Target, an XRE family transcriptional regulator from Bacillales: MSNIVEEHRKKLEKSQEEIATHLGISRQHYNAIENNRSKPSVELAKALAEVLGISWTIFFDNEVNT

Starting minibinder: MSESEEEVKKLIEEILEYLEEIAKYGGKEELEEVAEEVKKTESVEDLKLAREIFRELREEAKRRGKSPSTRRMIRNVARAVKEELRARRQ

Predicted structure:
Amino acid sequence: MSNIVEEHRKKLEKSQEEIATHLGISRQHYNAIENNRSKPSVELAKALAEVLGISWTIFFDNEVNT
Amino acid sequence: MSESEEEVKKLIEEILEYLEEIAKYGGKEELEEVAEEVKKTESVEDLKLAREIFRELREEAKRRGKSPSTRRMIRNVARAVKEELRARRQ
């Protein structure tokens, strides 16, 4: 398993919808970020990181999936 | 105003110093591109955000050390900040 973001979300027992609602973005936008189809802004990455208990730089480790 | 202009100049200088340190770990081309965008930025608030981002990036690069994955992270962050600054200036 190489999806650290999904792993941490699941440890919190939160759905994608719950995280997205907390941050004020659509579930579809969150899903794209979690699955490396879109990169967040650094500000959004920092907010996500705080909720998920990870470093915001993790969102920038990989190239975007197509 | 002169006071605001001096703060902008100081913030730009601090950011450029961080970028220089980060470049030792990779991503030199992307860091040069964001440096040019930083020099064009006049918003104190945007520059303060950029300063904090690059301070944290420097610390993370130091923690990870020089590697292909560190270089990739630096490139991705540099591109993201460049685009954000460019968009906010519009």
């Amino acid at each position: 398993m190489s999806n650290i973001v999904e792993e941490h979300r699941k440890k919190l027992e939160k759905s994608q919808e719950e995280i997205a609602t907390h941050l004020g973005i659509s579930r579809q936008h969150y899903n794209a970020i979690e699955n490396n189809r879109s990169k967040p802004s650094v500000e959004l990455a920092k907010a996500l990181a705080e909720v998920l208990g990870i470093s915001w730089t993790i969102f920038f480790d990989n190239e975007v999936n197509t | 105003m002169s006071e605001s202009e001096e703060e902008v100049k100081k913030l730009i200088e601090e950011i450029l110093e961080y970028l220089e340190e980060i470049a030792k770990y990779g991503g030199k081309e992307e860091l040069e591109e964001v440096a040019e965008e930083v020099k064009k930025t006049e918003s104190v608030e945007d520059l303060k955000l950029a300063r904090e981002i690059f301070r944290e990036l420097r610390e993370e690069a130091k923690r990870r050390g020089k590697s292909p994955s560190t270089r990739r992270m630096i490139r991705n962050v540099a591109r993201a900040v460049k685009e954000e600054l460019r968009a906010r200036r519009q």

All structures and outcomes below come from computational prediction, and none has been confirmed by experiment.

## Variant 1: Leu49→His/Glu56→Tyr

Both substitutions fall in binder helix 3. Leu49 only grazes target Glu43, while Glu56 forms a salt bridge with target Lys46 and both hydrogen-bonds to and packs against target Trp56. The variant scores far below the starting design, which remains the template.

His49 brushes target Lys46. Tyr56 lies against target Trp56 and Thr57 and hydrogen-bonds to Ser55, but the salt bridge is gone, as is the contact of binder Glu60 with target Thr57. The lost charge pair is a plausible cause, although the two substitutions are not separated.

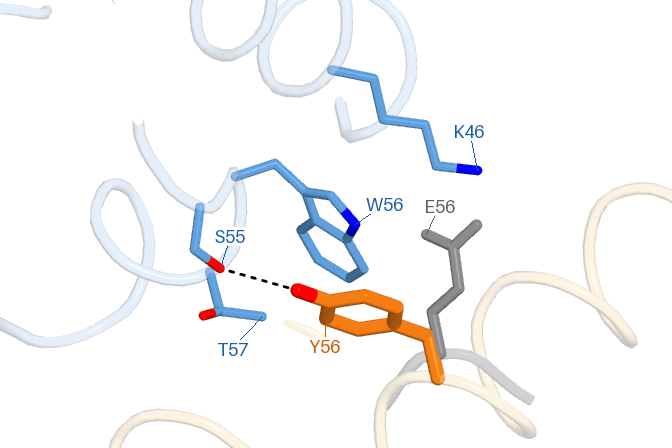
Glu56→Tyr beside target Lys46, Ser55, Trp56 and Thr57, with the old side chain gray, the new one orange and target residues blue. Only one of the repeated predictions is pictured each time, with dashes for its possible hydrogen bonds; the description keeps to bonds found in a majority of the models.

## Variant 2: Tyr18→His/Arg88→Lys

Tyr18, in binder helix 1, has no consistent contact with the target, and Arg88, in helix 4, just reaches target Glu43. The modelled interface improves, and this variant becomes the template.

Lys88 forms a salt bridge with target Glu43, against which binder Leu49 now also packs. His18 makes no stable contact. The shorter lysine may place its charge better, but a contribution from His18 cannot be excluded.

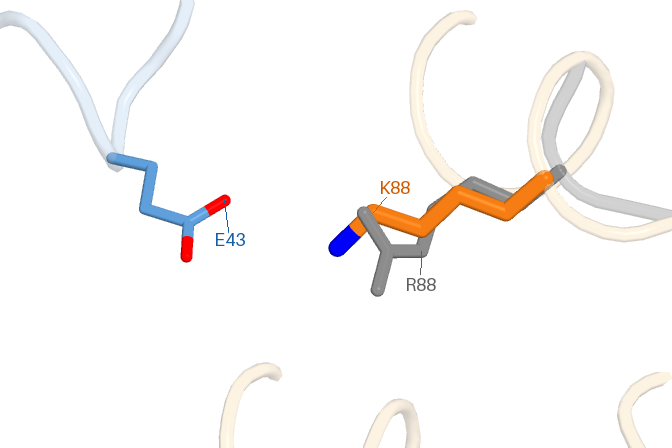
Arg88→Lys with target Glu43.

## Variant 3: Asn76→Trp

Asn76, in binder helix 4, hydrogen-bonds to the backbone of target Phe60 and Asn62 and rests against Phe60. With tryptophan here, the modelled interface deteriorates sharply, so asparagine stays.

Trp76 packs against target Lys39, Phe60 and Val64 but makes neither hydrogen bond. A small amide can both donate to and accept from an exposed backbone, and the indole's extra surface apparently does not compensate.

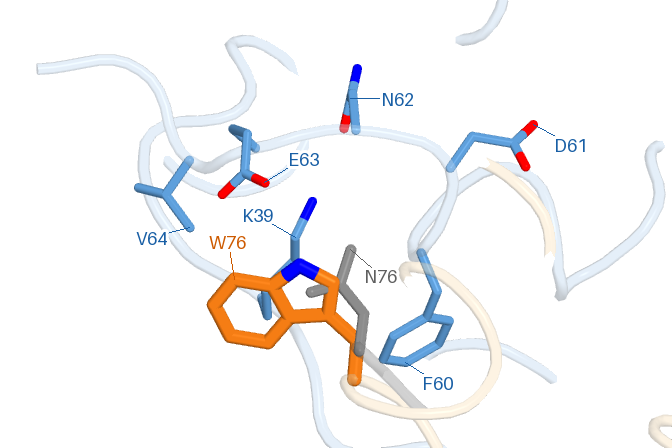
Asn76→Trp with target Lys39, Phe60, Asp61, Asn62, Glu63 and Val64.

## Variant 4: Leu57→Gln

Leu57, in binder helix 3, makes only marginal contact with target Trp56. The glutamine variant scores below the template and is dropped.

Gln57 touches that tryptophan just as lightly, so the contacts do not explain the decline. Leucine may help to support the binder's own helices.

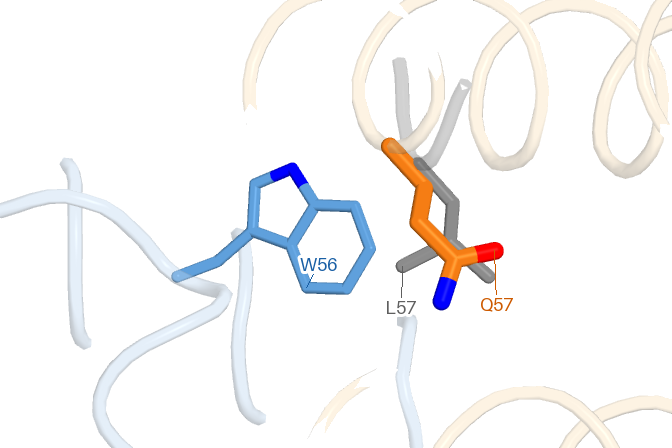
Leu57→Gln with target Trp56.

## Variant 5: Arg72→Leu/Glu84→Ile

In binder helix 4, Arg72 hydrogen-bonds to the backbone of target Asp61 and lies against Asn62 and Glu63. Glu84 packs against target Ser41 and hydrogen-bonds to the backbone of Val42. The pair scores far below the template, which is kept.

The model cannot place this binder with confidence, so no new contacts can be assigned. Neither aliphatic side chain can hydrogen-bond, which may release both ends of the helix, but the share of each is unknown.

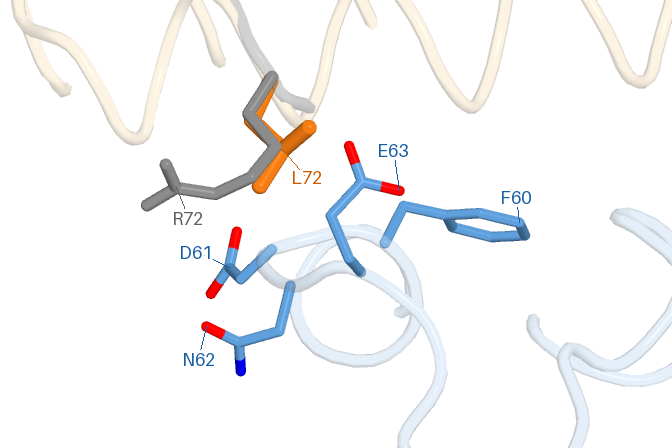
Arg72→Leu with target Phe60, Asp61, Asn62 and Glu63.

## Variant 6: Glu56→Lys

This substitution reverses the charge of the binder residue that pairs with target Lys46 and hydrogen-bonds to target Trp56. The modelled interface deteriorates severely, and Glu56 is retained.

No reliable binding arrangement emerges. A lysine here would face another positive charge, probably turning attraction into repulsion.

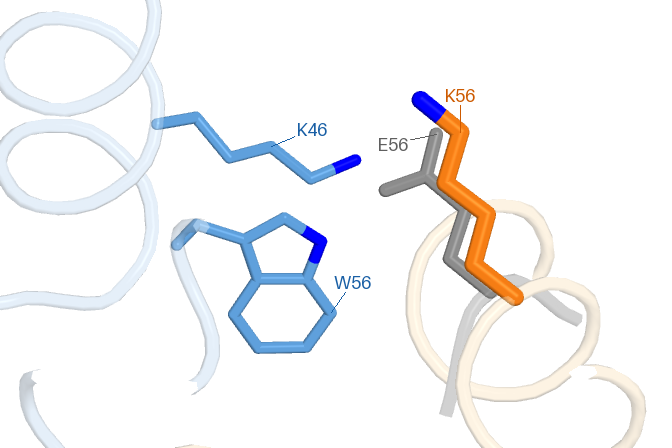
Glu56→Lys with target Lys46 and Trp56.

## Variant 7: Leu57→Met

Binder Leu57, at the fringe of target Trp56, is exchanged for a more flexible hydrophobic residue. The result scores below the template, and leucine stays.

Met57 has no persistent target contact. Since glutamine keeps the slight contact and also does worse, leucine's branched shape may matter more than its touch on the target.

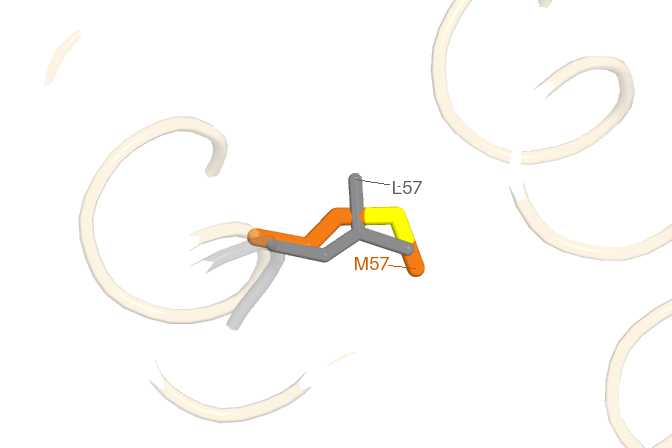
Leu57→Met, with no target residue close enough to be drawn.

## Variant 8: Ile53→Val/Glu84→Phe

Ile53, in binder helix 3, packs against target Val42 and Trp56, while binder Glu84 contacts target Ser41 and hydrogen-bonds to the Val42 backbone. Together the substitutions score far below the template, and neither is carried forward.

Val53 keeps both packing partners. Phe84 instead lies against target Glu43, without the backbone hydrogen bond, and binder Lys88 loses its salt bridge. These changes point to position 84, although neither substitution is tested alone.

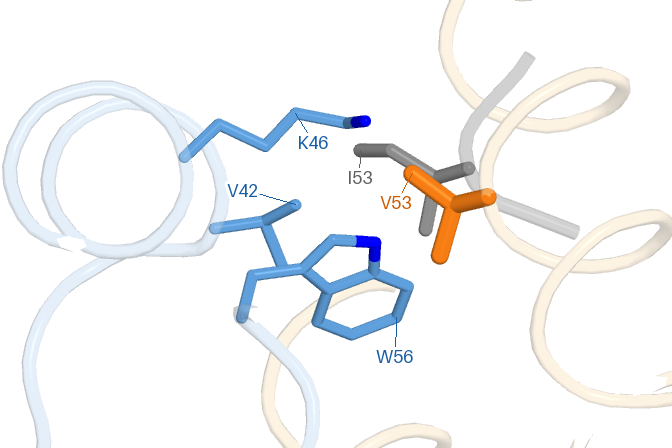
Ile53→Val with target Val42, Lys46 and Trp56.

## Variant 9: Ile53→Thr

Binder Ile53, which sits against target Val42 and Trp56, is replaced by a smaller, polar residue. The variant scores above the template and takes its place.

Thr53 preserves both contacts and adds a hydrogen bond to target Lys46, while binder Glu84 gains packing against target Val42. Threonine likely suits this boundary between nonpolar and charged surface because it offers both a methyl and a hydroxyl group.

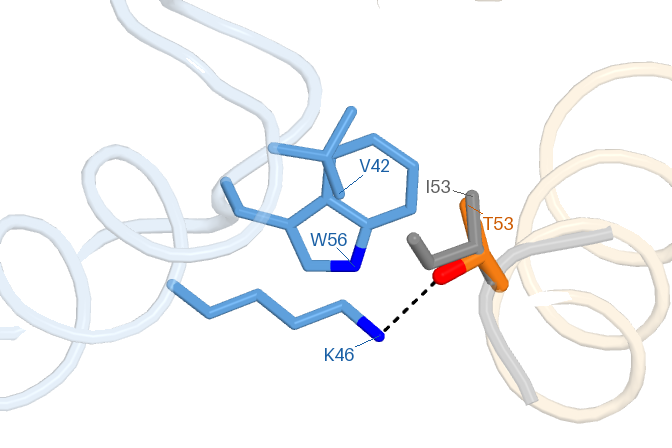
Ile53→Thr with target Val42, Lys46 and Trp56.

## Variant 10: Glu56→Arg/Met73→Leu

Binder Glu56 engages target Lys46 and Trp56, and Met73, in helix 4, packs against target Thr57. The modelled interface deteriorates greatly, leaving the template unchanged.

The prediction settles on no trustworthy pose. As with lysine, a positive charge at binder position 56 could account for this, so little can be concluded about Leu73.

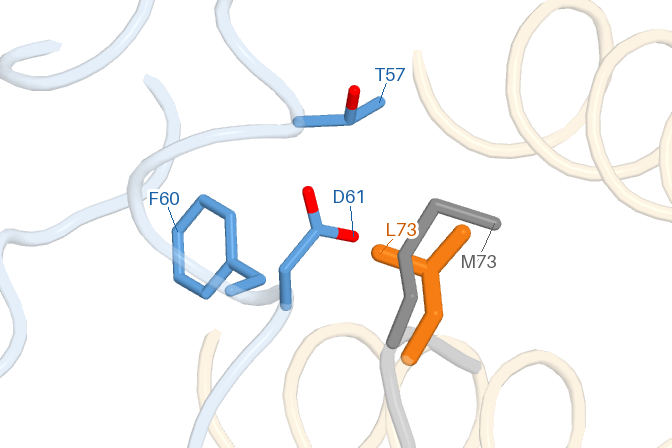
Met73→Leu with target Thr57, Phe60 and Asp61.

## Variant 11: Thr53→Glu

Binder Thr53 packs against target Val42 and Trp56 and hydrogen-bonds to Lys46. Glutamate scores far below the template, so threonine is kept.

Glu53 retains only the contact with target Val42 and forms no salt bridge with Lys46. A long, charged side chain seems poorly suited to a partly nonpolar site that accommodates compact, branched ones.

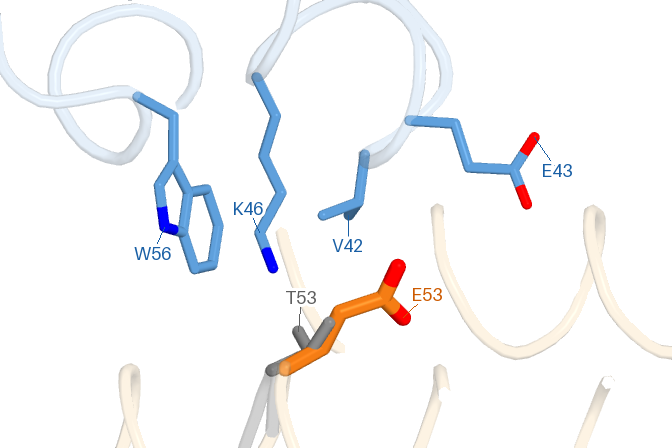
Thr53→Glu with target Val42, Glu43, Lys46 and Trp56.

## Variant 12: Leu49→Gln

In the template, binder Leu49 packs against target Glu43. The variant scores about level with the template and is not adopted.

Gln49 only skims that glutamate, suggesting that this packing contributes little. Such tolerance also hints that Tyr56 was the costlier substitution in variant 1, although histidine may behave differently from glutamine.

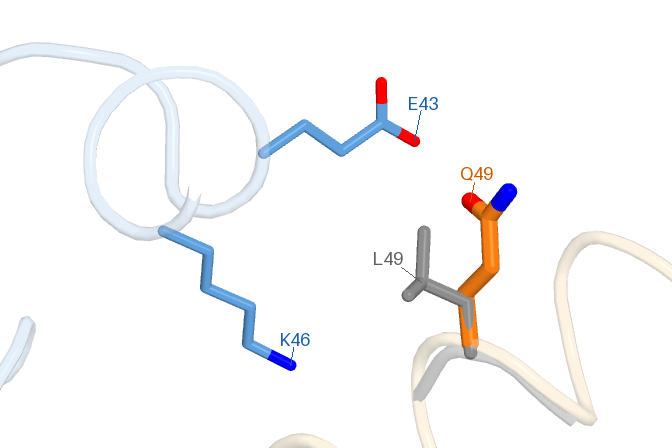
Leu49→Gln with target Glu43 and Lys46.

## Variant 13: Glu56→Leu

An uncharged, nonpolar side chain replaces binder Glu56, the partner of target Lys46 and Trp56. The modelled interface deteriorates markedly, and the template stands.

Leu56 still packs against target Trp56 but makes neither polar interaction. Binder Arg64 gains a hydrogen bond to target Thr57, while binder Lys88 loses its bridge to target Glu43. Avoiding a positive charge is evidently not enough: the carboxylate itself appears to be needed.

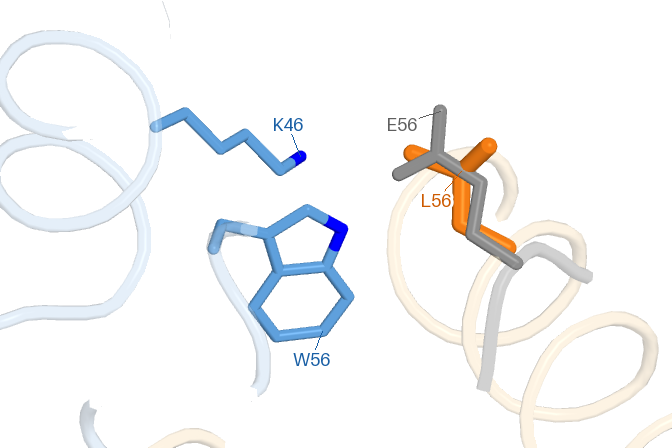
Glu56→Leu with target Lys46 and Trp56.

## Variant 14: Glu84→Ile

Binder Glu84 packs against target Ser41 and Val42 and hydrogen-bonds to the Val42 backbone, but also sits near the like charge of target Glu43. Isoleucine scores far below the template and is discarded.

Ile84 touches only target Val42, and the salt bridge from binder Lys88 disappears, as it did in the variant with Phe84. A carboxylate can accept hydrogen bonds from free backbone amides at the start of a helix, and that anchor probably outweighs the nearby repulsion.

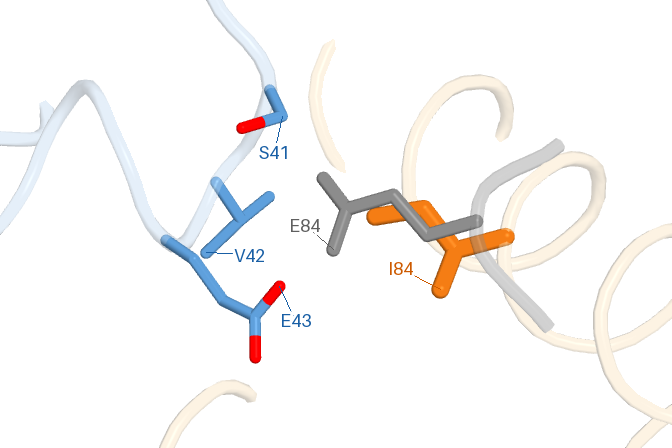
Glu84→Ile with target Ser41, Val42 and Glu43.

## Variant 15: Glu60→Thr

Glu60, in binder helix 3, rests against target Thr57. With threonine, the design scores below the template, so glutamate remains.

Thr60 keeps this contact, and binder Met73 gains one with target Phe60, leaving the decline unexplained by the contacts. Threonine's weaker preference for helices is one possible cause.

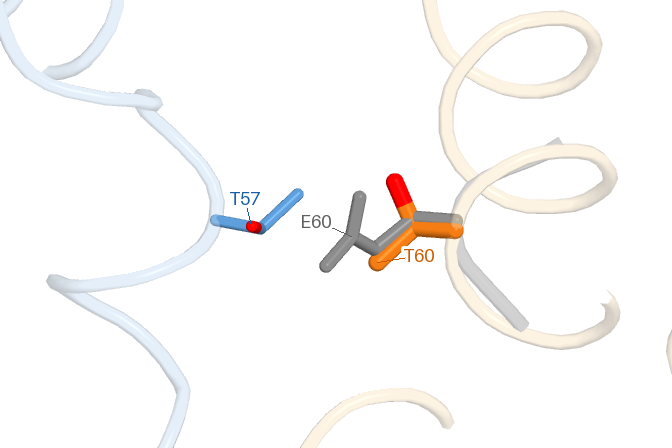
Glu60→Thr with target Thr57.

## Variant 16: Val81→Met

Val81, in binder helix 4, lies at the limit of contact with target Val42. The modelled interface improves, and the substitution is carried forward.

Met81 packs against that valine, and binder Glu84 gains a hydrogen bond to the backbone of target Glu43. The longer side chain probably fills space that Val81 leaves open and may help seat this end of the helix.

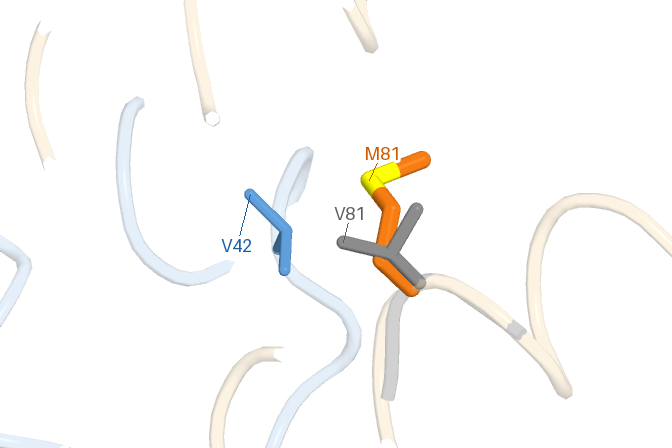
Val81→Met with target Val42.

## Final design

The best design is variant 16, which carries Tyr18→His/Ile53→Thr/Val81→Met/Arg88→Lys. It scores far above the starting design, with a confidently predicted interface.

Final sequence: MSESEEEVKKLIEEILEHLEEIAKYGGKEELEEVAEEVKKTESVEDLKLARETFRELREEAKRRGKSPSTRRMIRNVARAMKEELRAKRQ

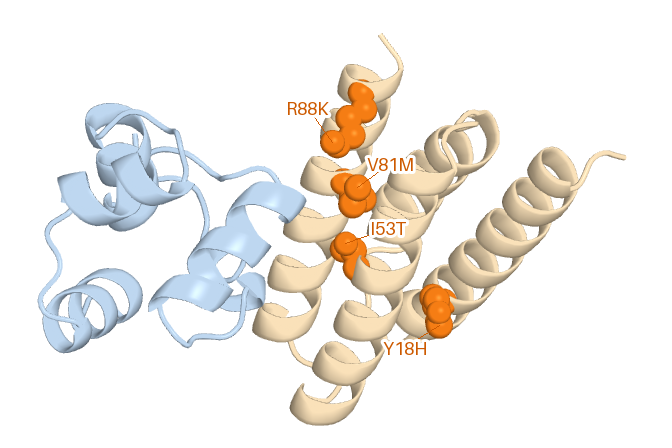
The whole final complex, with the target pale blue, the binder pale orange and side chains that differ from the start as orange spheres.

## What the predictions favor

The predictions favor binder helices 3 and 4 covering target Val42, Trp56 and Phe60, with polar anchors around them. The clearest preferences are for binder Glu56, pairing with target Lys46 and Trp56, and for binder Asn76 and Glu84, which hydrogen-bond to the target backbone.

Binder position 53 favors compact threonine, which combines packing with a hydrogen bond, and position 81 favors methionine, which reaches target Val42. Binder Lys88 complements target Glu43, although it was introduced only together with His18. Binder Arg64, Arg72, Met73, Val77 and Ala80 complete the modelled interface but are not tested individually. Leu57 and Glu60 of the binder do better than their tested replacements, whereas position 49 tolerates glutamine.

The predictions argue against a positive charge at binder position 56, glutamate at 53, and above all trading the hydrogen-bonding side chains at 56, 76 or 84 for hydrophobic bulk.